Mutations in a minibinder against Bacillus subtilis PhoP

The target is the response regulatory domain of PhoP, the alkaline phosphatase synthesis transcriptional regulatory protein of Bacillus subtilis.

Target sequence: KILVVDDEESIVTLLQYNLERSGYDVITASDGEEALKKAETEKPDLIVLDVMLPKLDGIEVCKQLRQQKLMFPILMLTAKDEEFDKVLGLELGADDYMTKPFSPREVNARVKAIL

Starting binder sequence: QSPFDFLLNFARAEGNEDAVRIVEHLRRLYEGRLYAELLRDAGRYLFEFEDDMKVAFLIGLIIDEVESQ

Modelled complex:
């Protein structure tokens, strides 16, 4: 079960399609508050988490999950050339990151490696 | 469920005429089994739309379908 979090519905649609074709169950969230709630209630095996989210950004979501000792594997989606996002991935305990643009094959490879 | 049907519906819902054109073109090549031409044209689209993450991802899904044949 993979939780995909992005406020852009079209990105969620594409990611969900790709991951479901690869055999994963997918649940979705469109903002950071929804992401926290679903992570706690649905207990996903992995979270694909966009950094730029309304209400509660992805960095804050990751931080709060770790503060609650919720150690779900996290794959961060970051903007291209974001040195800050790379440092935060390491400092916050995210498991990996992808920079935009990314391919379906890259998504699948990184998800498989984490699981 | 054909990836071309899904992607065409997706592109139309986005109101993205470039994406619709791309999917329709690559679909015709796929149906004609012109895979080398498809991959060549997909590569040109990827270069042309390299800054459009959604279009690039969509093309990537088509490439994966072809390579699974």
């Amino acid at each position: 079960k993979i939780l995909v979090v992005d406020d852009e519905e079209s990105i969620v649609t594409l990611l969900q399609y790709n991951l479901e074709r690869s055999g994963y169950d997918v649940i979705t969230a469109s903002d950071g508050e929804e992401a926290l709630k679903k992570a706690e209630t649905e207990k996903p095996d992995l979270i694909v988490l966009d950094v730029m989210l309304p209400k509660l950004d992805g960095i804050e979501v990751c931080k709060q999950l770790r503060q609650q000792k919720l150690m779900f594997p996290i794959l961060m989606l970051t903007a291209k050339d974001e040195e800050f996002d790379k440092v935060l991935g390491l400092e916050l305990g995210a498991d990996d990151y992808m920079t935009k643009p990314f391919s379906p094959r890259e998504v699948n490879a990184r998800v498989k490696a984490i699981l | 469920q054909s990836p071309f049907d899904f992607l065409l519906n997706f592109a139309r819902a986005e109101g993205n005429e470039d994406a619709v054109r791309i999917v329709e073109h690559l679909r015709r090549l796929y149906e004609g089994r012109l895979y080398a031409e498809l991959l060549r044209d997909a590569g040109r689209y990827l270069f042309e739309f390299e800054d459009d993450m959604k279009v690039a991802f969509l093309i990537g899904l088509i490439i994966d379908e072809v390579e699974s044949q």

Every structure and binding outcome here is a computed prediction, and none has been measured.

Is F10Q/D64Y/E65Y bad news for the starting binder, our first parent? Its Phe10 lies against the target's Ser10, Thr13 and Leu14, while its Asp64 and Glu65 form salt bridges with target Arg105 and Arg21. Yes, predicted binding falls. Gln10 keeps only Thr13, and Tyr65 hardly reaches Arg21. Tyr64 meets target Pro104, Arg105 and Asn108, apparently too little to repay the lost ring and charges.

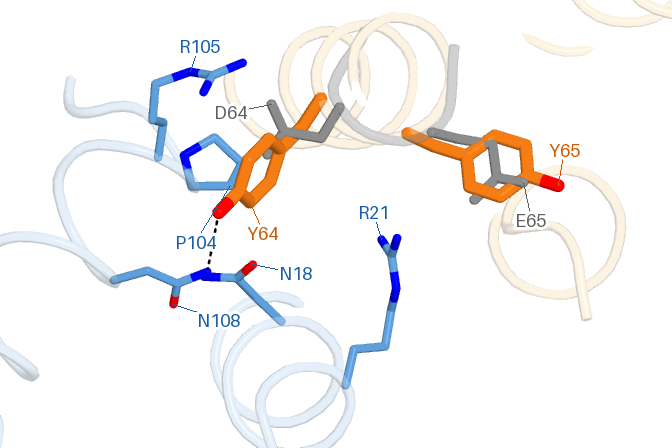
D64Y/E65Y, with old side chains in gray, new ones in orange, and target residues including Arg21, Arg105 and Asn108 in blue. Throughout, dashed lines are the polar contacts of just the one model drawn; only those that persist from model to model count as bonds in the text.

What verdict would you give F57W? Binder Phe57, on helix 4, sits among the target's Leu14, Leu15, Asn18, Phe102, Ser103, Pro104 and Val107. Very unfavourable; predicted binding drops sharply. Tryptophan keeps all these neighbours and adds a hydrogen bond to the Phe102 backbone, so the contacts do not explain the loss. Perhaps the larger ring fits with strain.

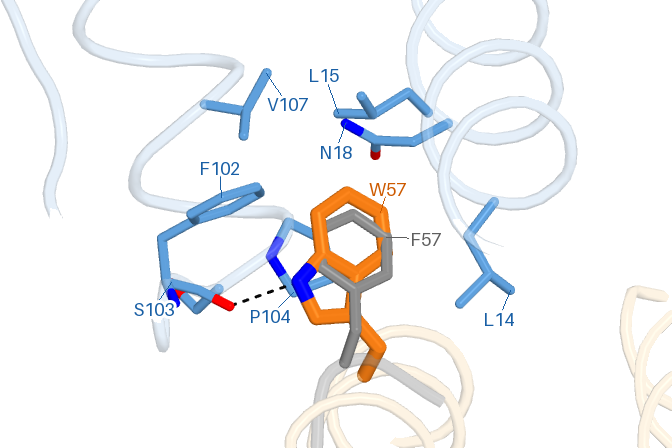
F57W among target residues including Leu14, Leu15, Phe102 and Pro104.

Would M53D/F57L/L61V be predicted to bind more tightly or more loosely than the parent? Flanking Phe57, binder Met53 touches target Ile11, Lys100, Pro101 and Phe102, and binder Leu61 touches target Tyr17, Asn18 and Pro104. Far more loosely, in the prediction. Asp53 keeps only Lys100 and nears the target's like-charged Glu8, while Leu57 and Val61 both lose Asn18. Repulsion and thinner packing probably combine.

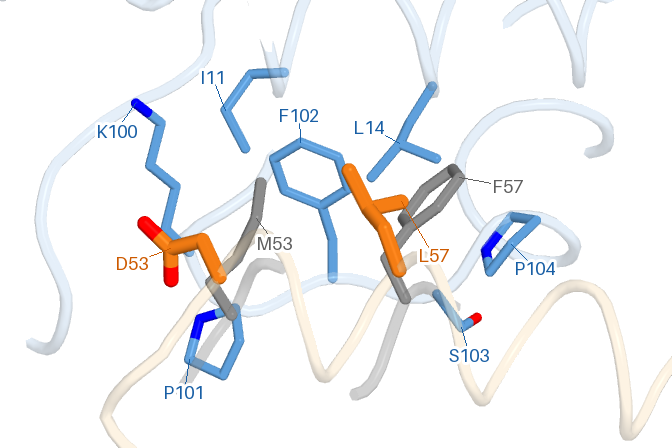
F57L and M53D beside target Ile11, Leu14, Lys100 and Phe102.

Is Q1W/F10H/E14A predicted to bind more strongly? Besides Phe10, it replaces binder Gln1, which grazes target Tyr17 and Arg21, and binder Glu14, which grazes target Ser10. No, it is expected to bind far more weakly. The mutant cannot be placed reliably on the target, so no contacts are available to explain why.

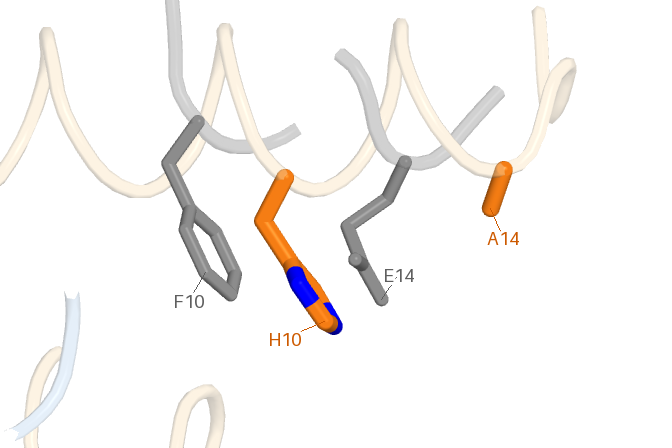
F10H/E14A, with the old binder laid onto the new pose and no target residue close enough to draw.

Does P3W/M53E/E65Q spell trouble? Binder Pro3 only brushes target Tyr17 and Arg21, Met53 covers the patch around target Ile11, and Glu65 pairs with Arg21. Yes, modelled binding weakens. Trp3 scarcely meets Tyr17, Gln65 trades the salt bridge for a hydrogen bond, and Glu53 sits near target Glu8. An acid at position 53 again looks unwelcome, though it is not tested alone.

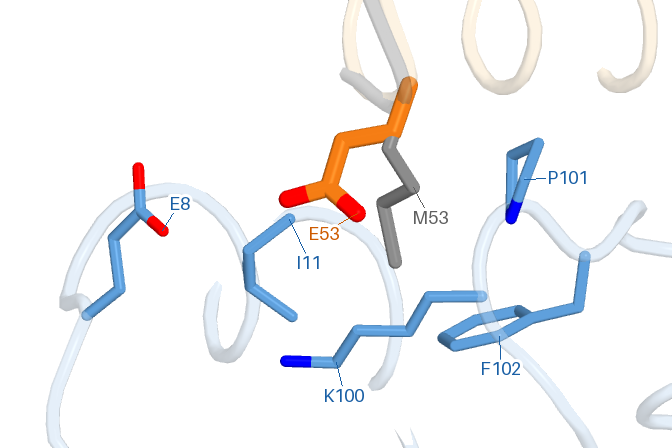
M53E near target Glu8, Ile11 and Pro101.

How would you judge P3W/F10I/E67Q? In the parent, Pro3 is peripheral, Phe10 spans target Ser10, Thr13 and Leu14, and Glu67 pairs with target Arg105. Strongly unfavourable; computed binding goes far down. Ile10 misses Ser10, Gln67 offers Arg105 only a hydrogen bond, and Trp3 adds little. Binder Lys54 also loses its hydrogen bond to Ser10 and its contact with Leu14, so several losses may add up.

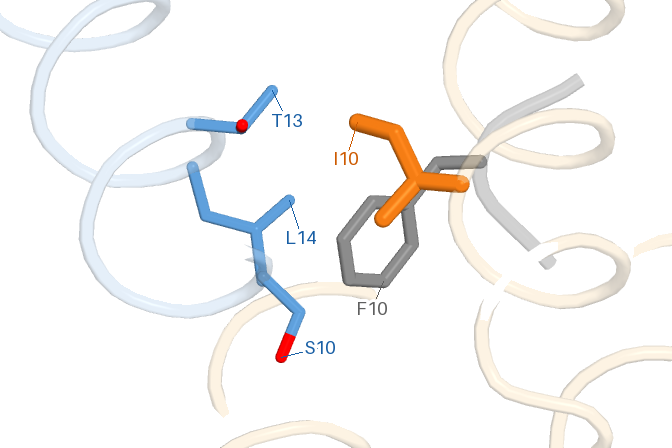
F10I opposite target Ser10, Thr13 and Leu14.

Does Q1W alone, replacing the binder's glancing contact with target Tyr17 and Arg21, make modelled binding tighter or looser? Looser, by prediction. Trp1 finds no lasting partner, and the contacts give no clear cause. Leaving a large hydrophobic ring unpartnered may carry a cost.

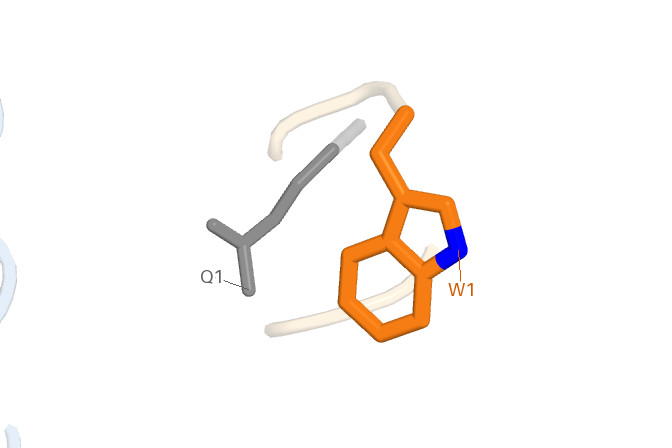
Q1W, with no target residue near enough to show.

Is stronger binding expected from F6K/G60T/L61I? Binder Phe6 rests on target Thr13 and Tyr17, Gly60 skims target Pro104, and Leu61 meets Tyr17, Asn18 and Pro104. No, it is predicted to be far weaker, with no dependable bound arrangement. Losing a ring, or crowding the helix with beta-branched residues, could be responsible, but that is conjecture.

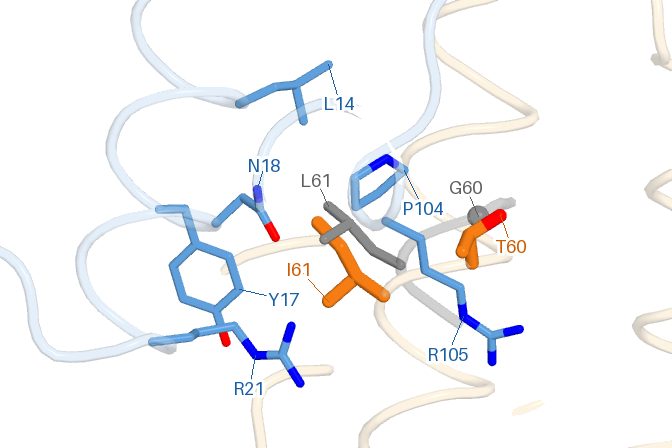
L61I and G60T near target Tyr17, Asn18 and Pro104.

Is P3H/F10E/E14S bad news? Binder Pro3 and Glu14 make only faint contacts, whereas Phe10 lies along the target helix bearing Ser10, Thr13 and Leu14. Yes, predicted binding declines. His3 hydrogen-bonds to target Tyr17 and Arg21, but Glu10 loses Ser10, Ser14 has no stable partner, and binder Lys54 loses its bonds to target Glu8 and Ser10. Those losses seem to outweigh the gain.

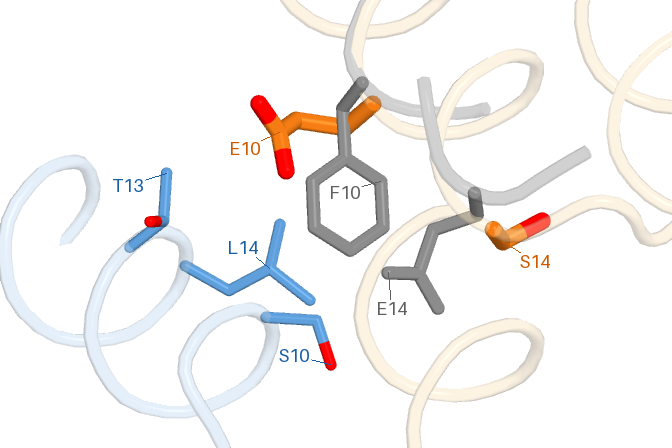
F10E/E14S facing target Ser10, Thr13 and Leu14.

What is your verdict on F10Q/E14Q/D64W? It replaces the same binder ring, the Glu14 beside target Ser10, and the Asp64 paired with target Arg105. Decidedly unfavourable; modelled binding falls steeply. Gln10 retains target Thr13 and Leu14 and Gln14 meets Ser10, but Trp64 leans on target Arg21 instead of Arg105. Giving up the ring and a salt bridge together again appears costly.

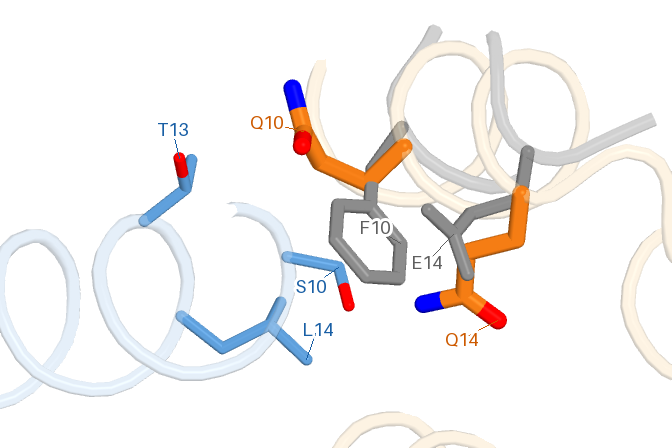
F10Q/E14Q alongside target Ser10, Thr13 and Leu14.

Is F10Q/M53Y/K54S expected to hold more tightly or more loosely? Along with Phe10 and Met53, it changes binder Lys54, which pairs with target Glu8, hydrogen-bonds to Ser10 and touches Ile11 and Leu14. Neither; it is predicted to bind about as well, and the parent stays. Gln10 keeps only target Thr13, but Tyr53 preserves methionine's contacts and hydrogen-bonds to target Asp6, Glu8 and Lys100. Ser54 bonds to Glu8 and Ser10, and binder Glu50 and Asp51 pair with target Lys80. These gains may offset the losses.

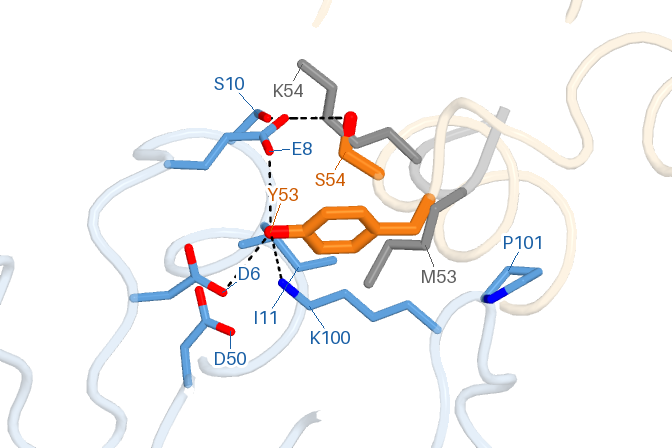
M53Y/K54S with target residues including Asp6, Glu8, Ser10 and Lys100.

Is P3S/M53V/E67M predicted to bind more strongly? The parent's Pro3 brushes target Tyr17 and Arg21, its Met53 reaches from Ile11 to Phe102, and its Glu67 pairs with Arg105. No, it appears comparable in the prediction and is not kept. Val53 holds just Ile11 and Pro101, and Met67 nearly leaves Arg105. Hydrogen bonds from Ser3 to Tyr17 and Arg21, and a salt bridge from binder Asp51 to target Lys80, may compensate.

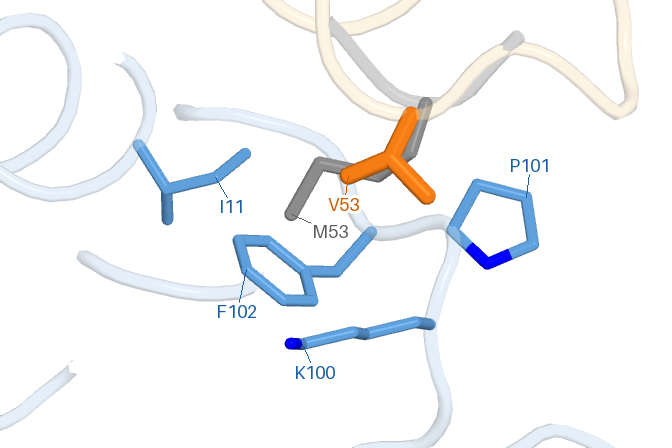
M53V beside target Ile11, Lys100, Pro101 and Phe102.

Is D5P bad news, given that binder Asp5, early in helix 1, has no stable contact with the target? No, it is good news for predicted binding, and this mutant becomes the parent. Pro5 has no target partner either, though binder Gln1 gains a backbone hydrogen bond with target Arg21. Proline is often tolerated in a helix's first turn and may steady this end of the binder.

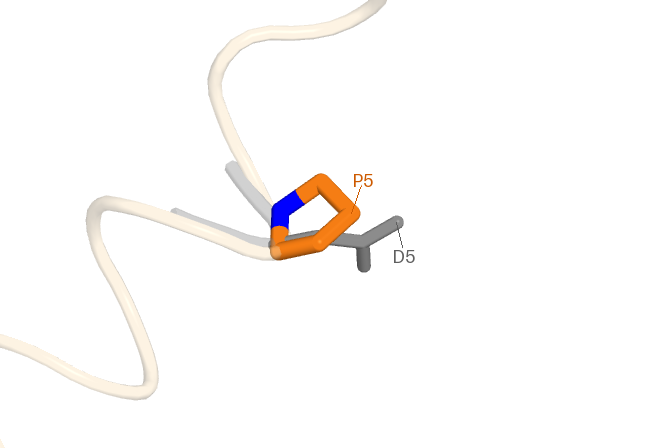
D5P, with no target residue within drawing range.

What verdict does S2P/P3L/M53F deserve? In this parent, Ser2 grazes target Tyr17, Pro3 rests against it, and Met53 touches target Ile11, Pro101 and Phe102. Favourable; predicted binding goes up, and all three mutations are carried forward. Pro2 remains marginal, Leu3 lies against Tyr17, and both Leu3 and binder Gln1 make backbone hydrogen bonds with it, Gln1 leaving target Arg21. Phe53 keeps methionine's partners. A better grip on Tyr17 or a rigid ring on a nonpolar patch could each help.

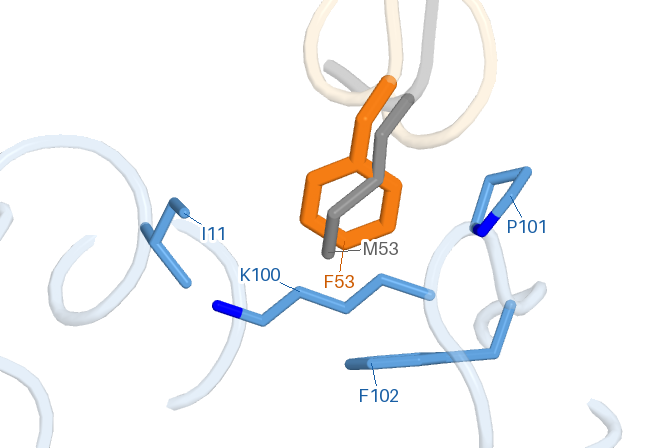
M53F against target Ile11, Pro101 and Phe102.

Would N9R/F47E/V66A be expected to bind more tightly or more loosely, when binder Asn9, Phe47 and Val66 make no sustained target contact? Slightly more tightly, the prediction says, and it becomes the parent. The new residues also stay off the target, while binder Gln1 settles against target Tyr17. The contacts do little to explain this small gain.

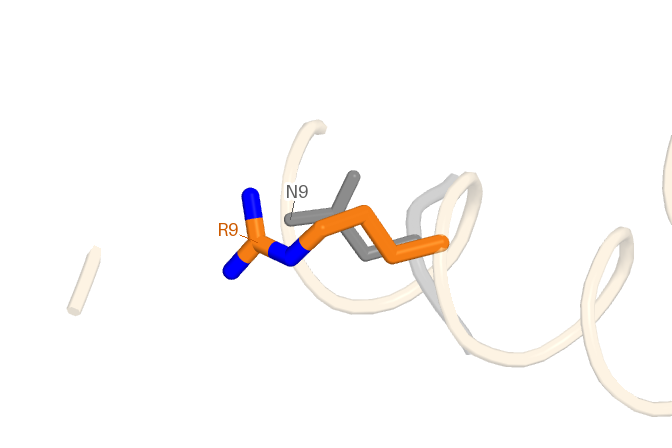
N9R, with no target residue close enough to appear.

Is L3W expected to strengthen binding? Binder Leu3 lies against target Tyr17 and shares a backbone hydrogen bond with it. No, predicted binding is weaker. Trp3 hardly reaches Tyr17, and binder Gln1 loses its hold there too. The bulky ring may displace the binder's whole tip.

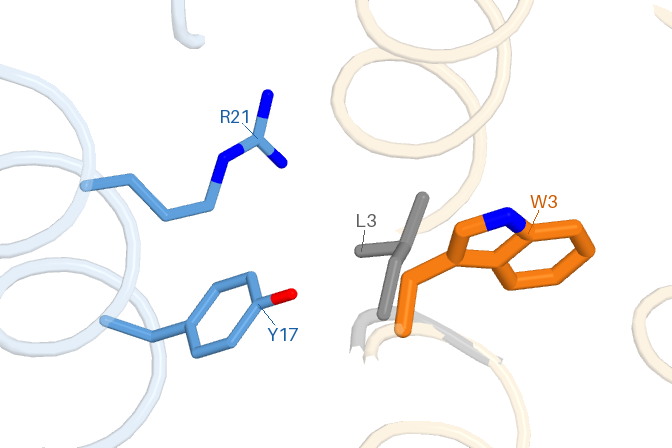
L3W near target Tyr17 and Arg21.

Does F53V/F57W/E65W bode ill? Binder Phe53 covers target Ile11, Pro101 and Phe102, Phe57 sits between target Leu14 and Pro104, and Glu65 pairs with target Arg21. Yes, computed binding is much worse. Val53 keeps only Pro101, Trp65 forfeits the salt bridge, and Trp57 stays in the pocket. F57W is the likeliest culprit, having done great harm alone, though the others may contribute.

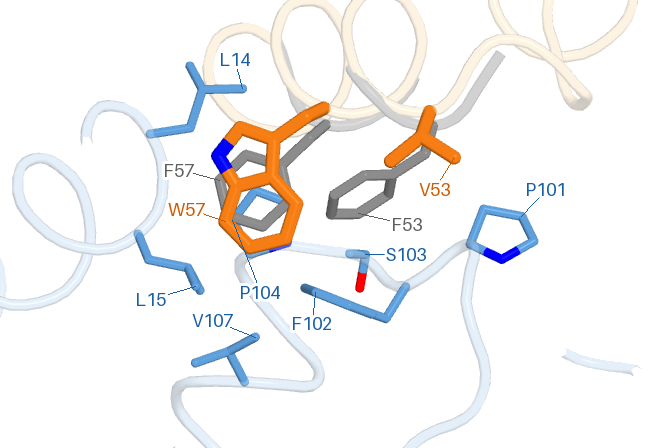
F57W and F53V among target Leu14, Pro101, Phe102 and Pro104.

How would you rate Q1H/L3P/P5E? Binder Gln1 and Leu3 both hold target Tyr17, while Pro5 has no target partner. Mildly unfavourable; predicted binding dips. Pro3 still touches Tyr17, but both backbone hydrogen bonds to it vanish, with His1 bonding to target Arg21 instead. Glu5 stays off the target. A less settled tip is a plausible reason.

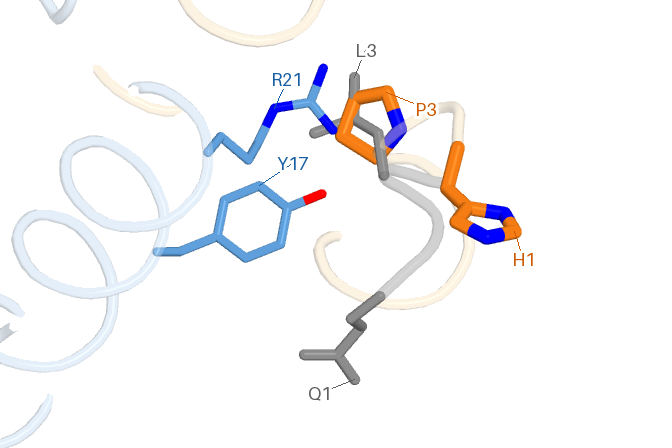
L3P and Q1H beside target Tyr17 and Arg21.

Does Q1M tighten or loosen predicted binding, when binder Gln1 both leans on target Tyr17 and makes a backbone hydrogen bond with it? Neither; modelled binding is about the same, and the parent stays. Met1 keeps the backbone bond, which presumably does not need glutamine's side chain.

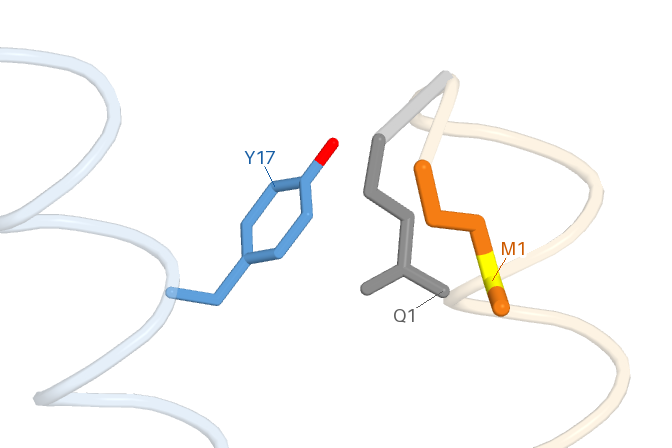
Q1M next to target Tyr17.

The best design therefore carries S2P/P3L/D5P/N9R/F47E/M53F/V66A. It is predicted to bind far better than the start, with a confidently modelled interface.

Final binder sequence: QPLFPFLLRFARAEGNEDAVRIVEHLRRLYEGRLYAELLRDAGRYLEEFEDDFKVAFLIGLIIDEAESQ

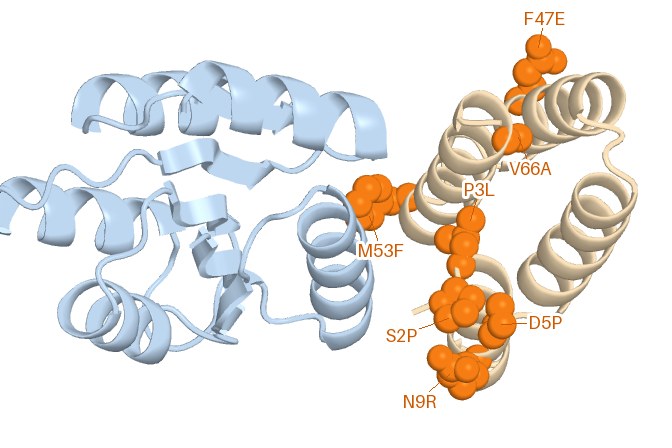
The whole final complex, with the target in pale blue, the binder in pale orange, and side chains that differ from the start as orange spheres.

What, then, does this target want from a binder? The predictions favour a hydrophobic centre on binder helix 4. Phe57 fills the pocket formed by target Leu14, Leu15, Phe102 and Pro104, and Leu61 lies beside it on target Asn18 and Pro104. Binder position 53 suits an uncharged residue over target Ile11 and Pro101, with phenylalanine in the best design. On helix 1, they favour Phe6 and Phe10 along target Thr13 and Leu14, proline at position 5, and a tip where Leu3 and the backbone engage target Tyr17.

Around that centre, the favoured design matches charges: binder Lys54 with target Glu8, Glu65 with target Arg21, and Glu67 with target Arg105, while retaining Asp64. Mutants lacking Phe10, Lys54 or Glu67 break even only where new polar contacts appear elsewhere. The predictions argue against tryptophan at binder positions 1, 3 and especially 57, each tested alone. Less certainly, since the evidence comes from combined mutations, they also discourage an acid at position 53 and aromatic rings in place of the acids at 64 and 65.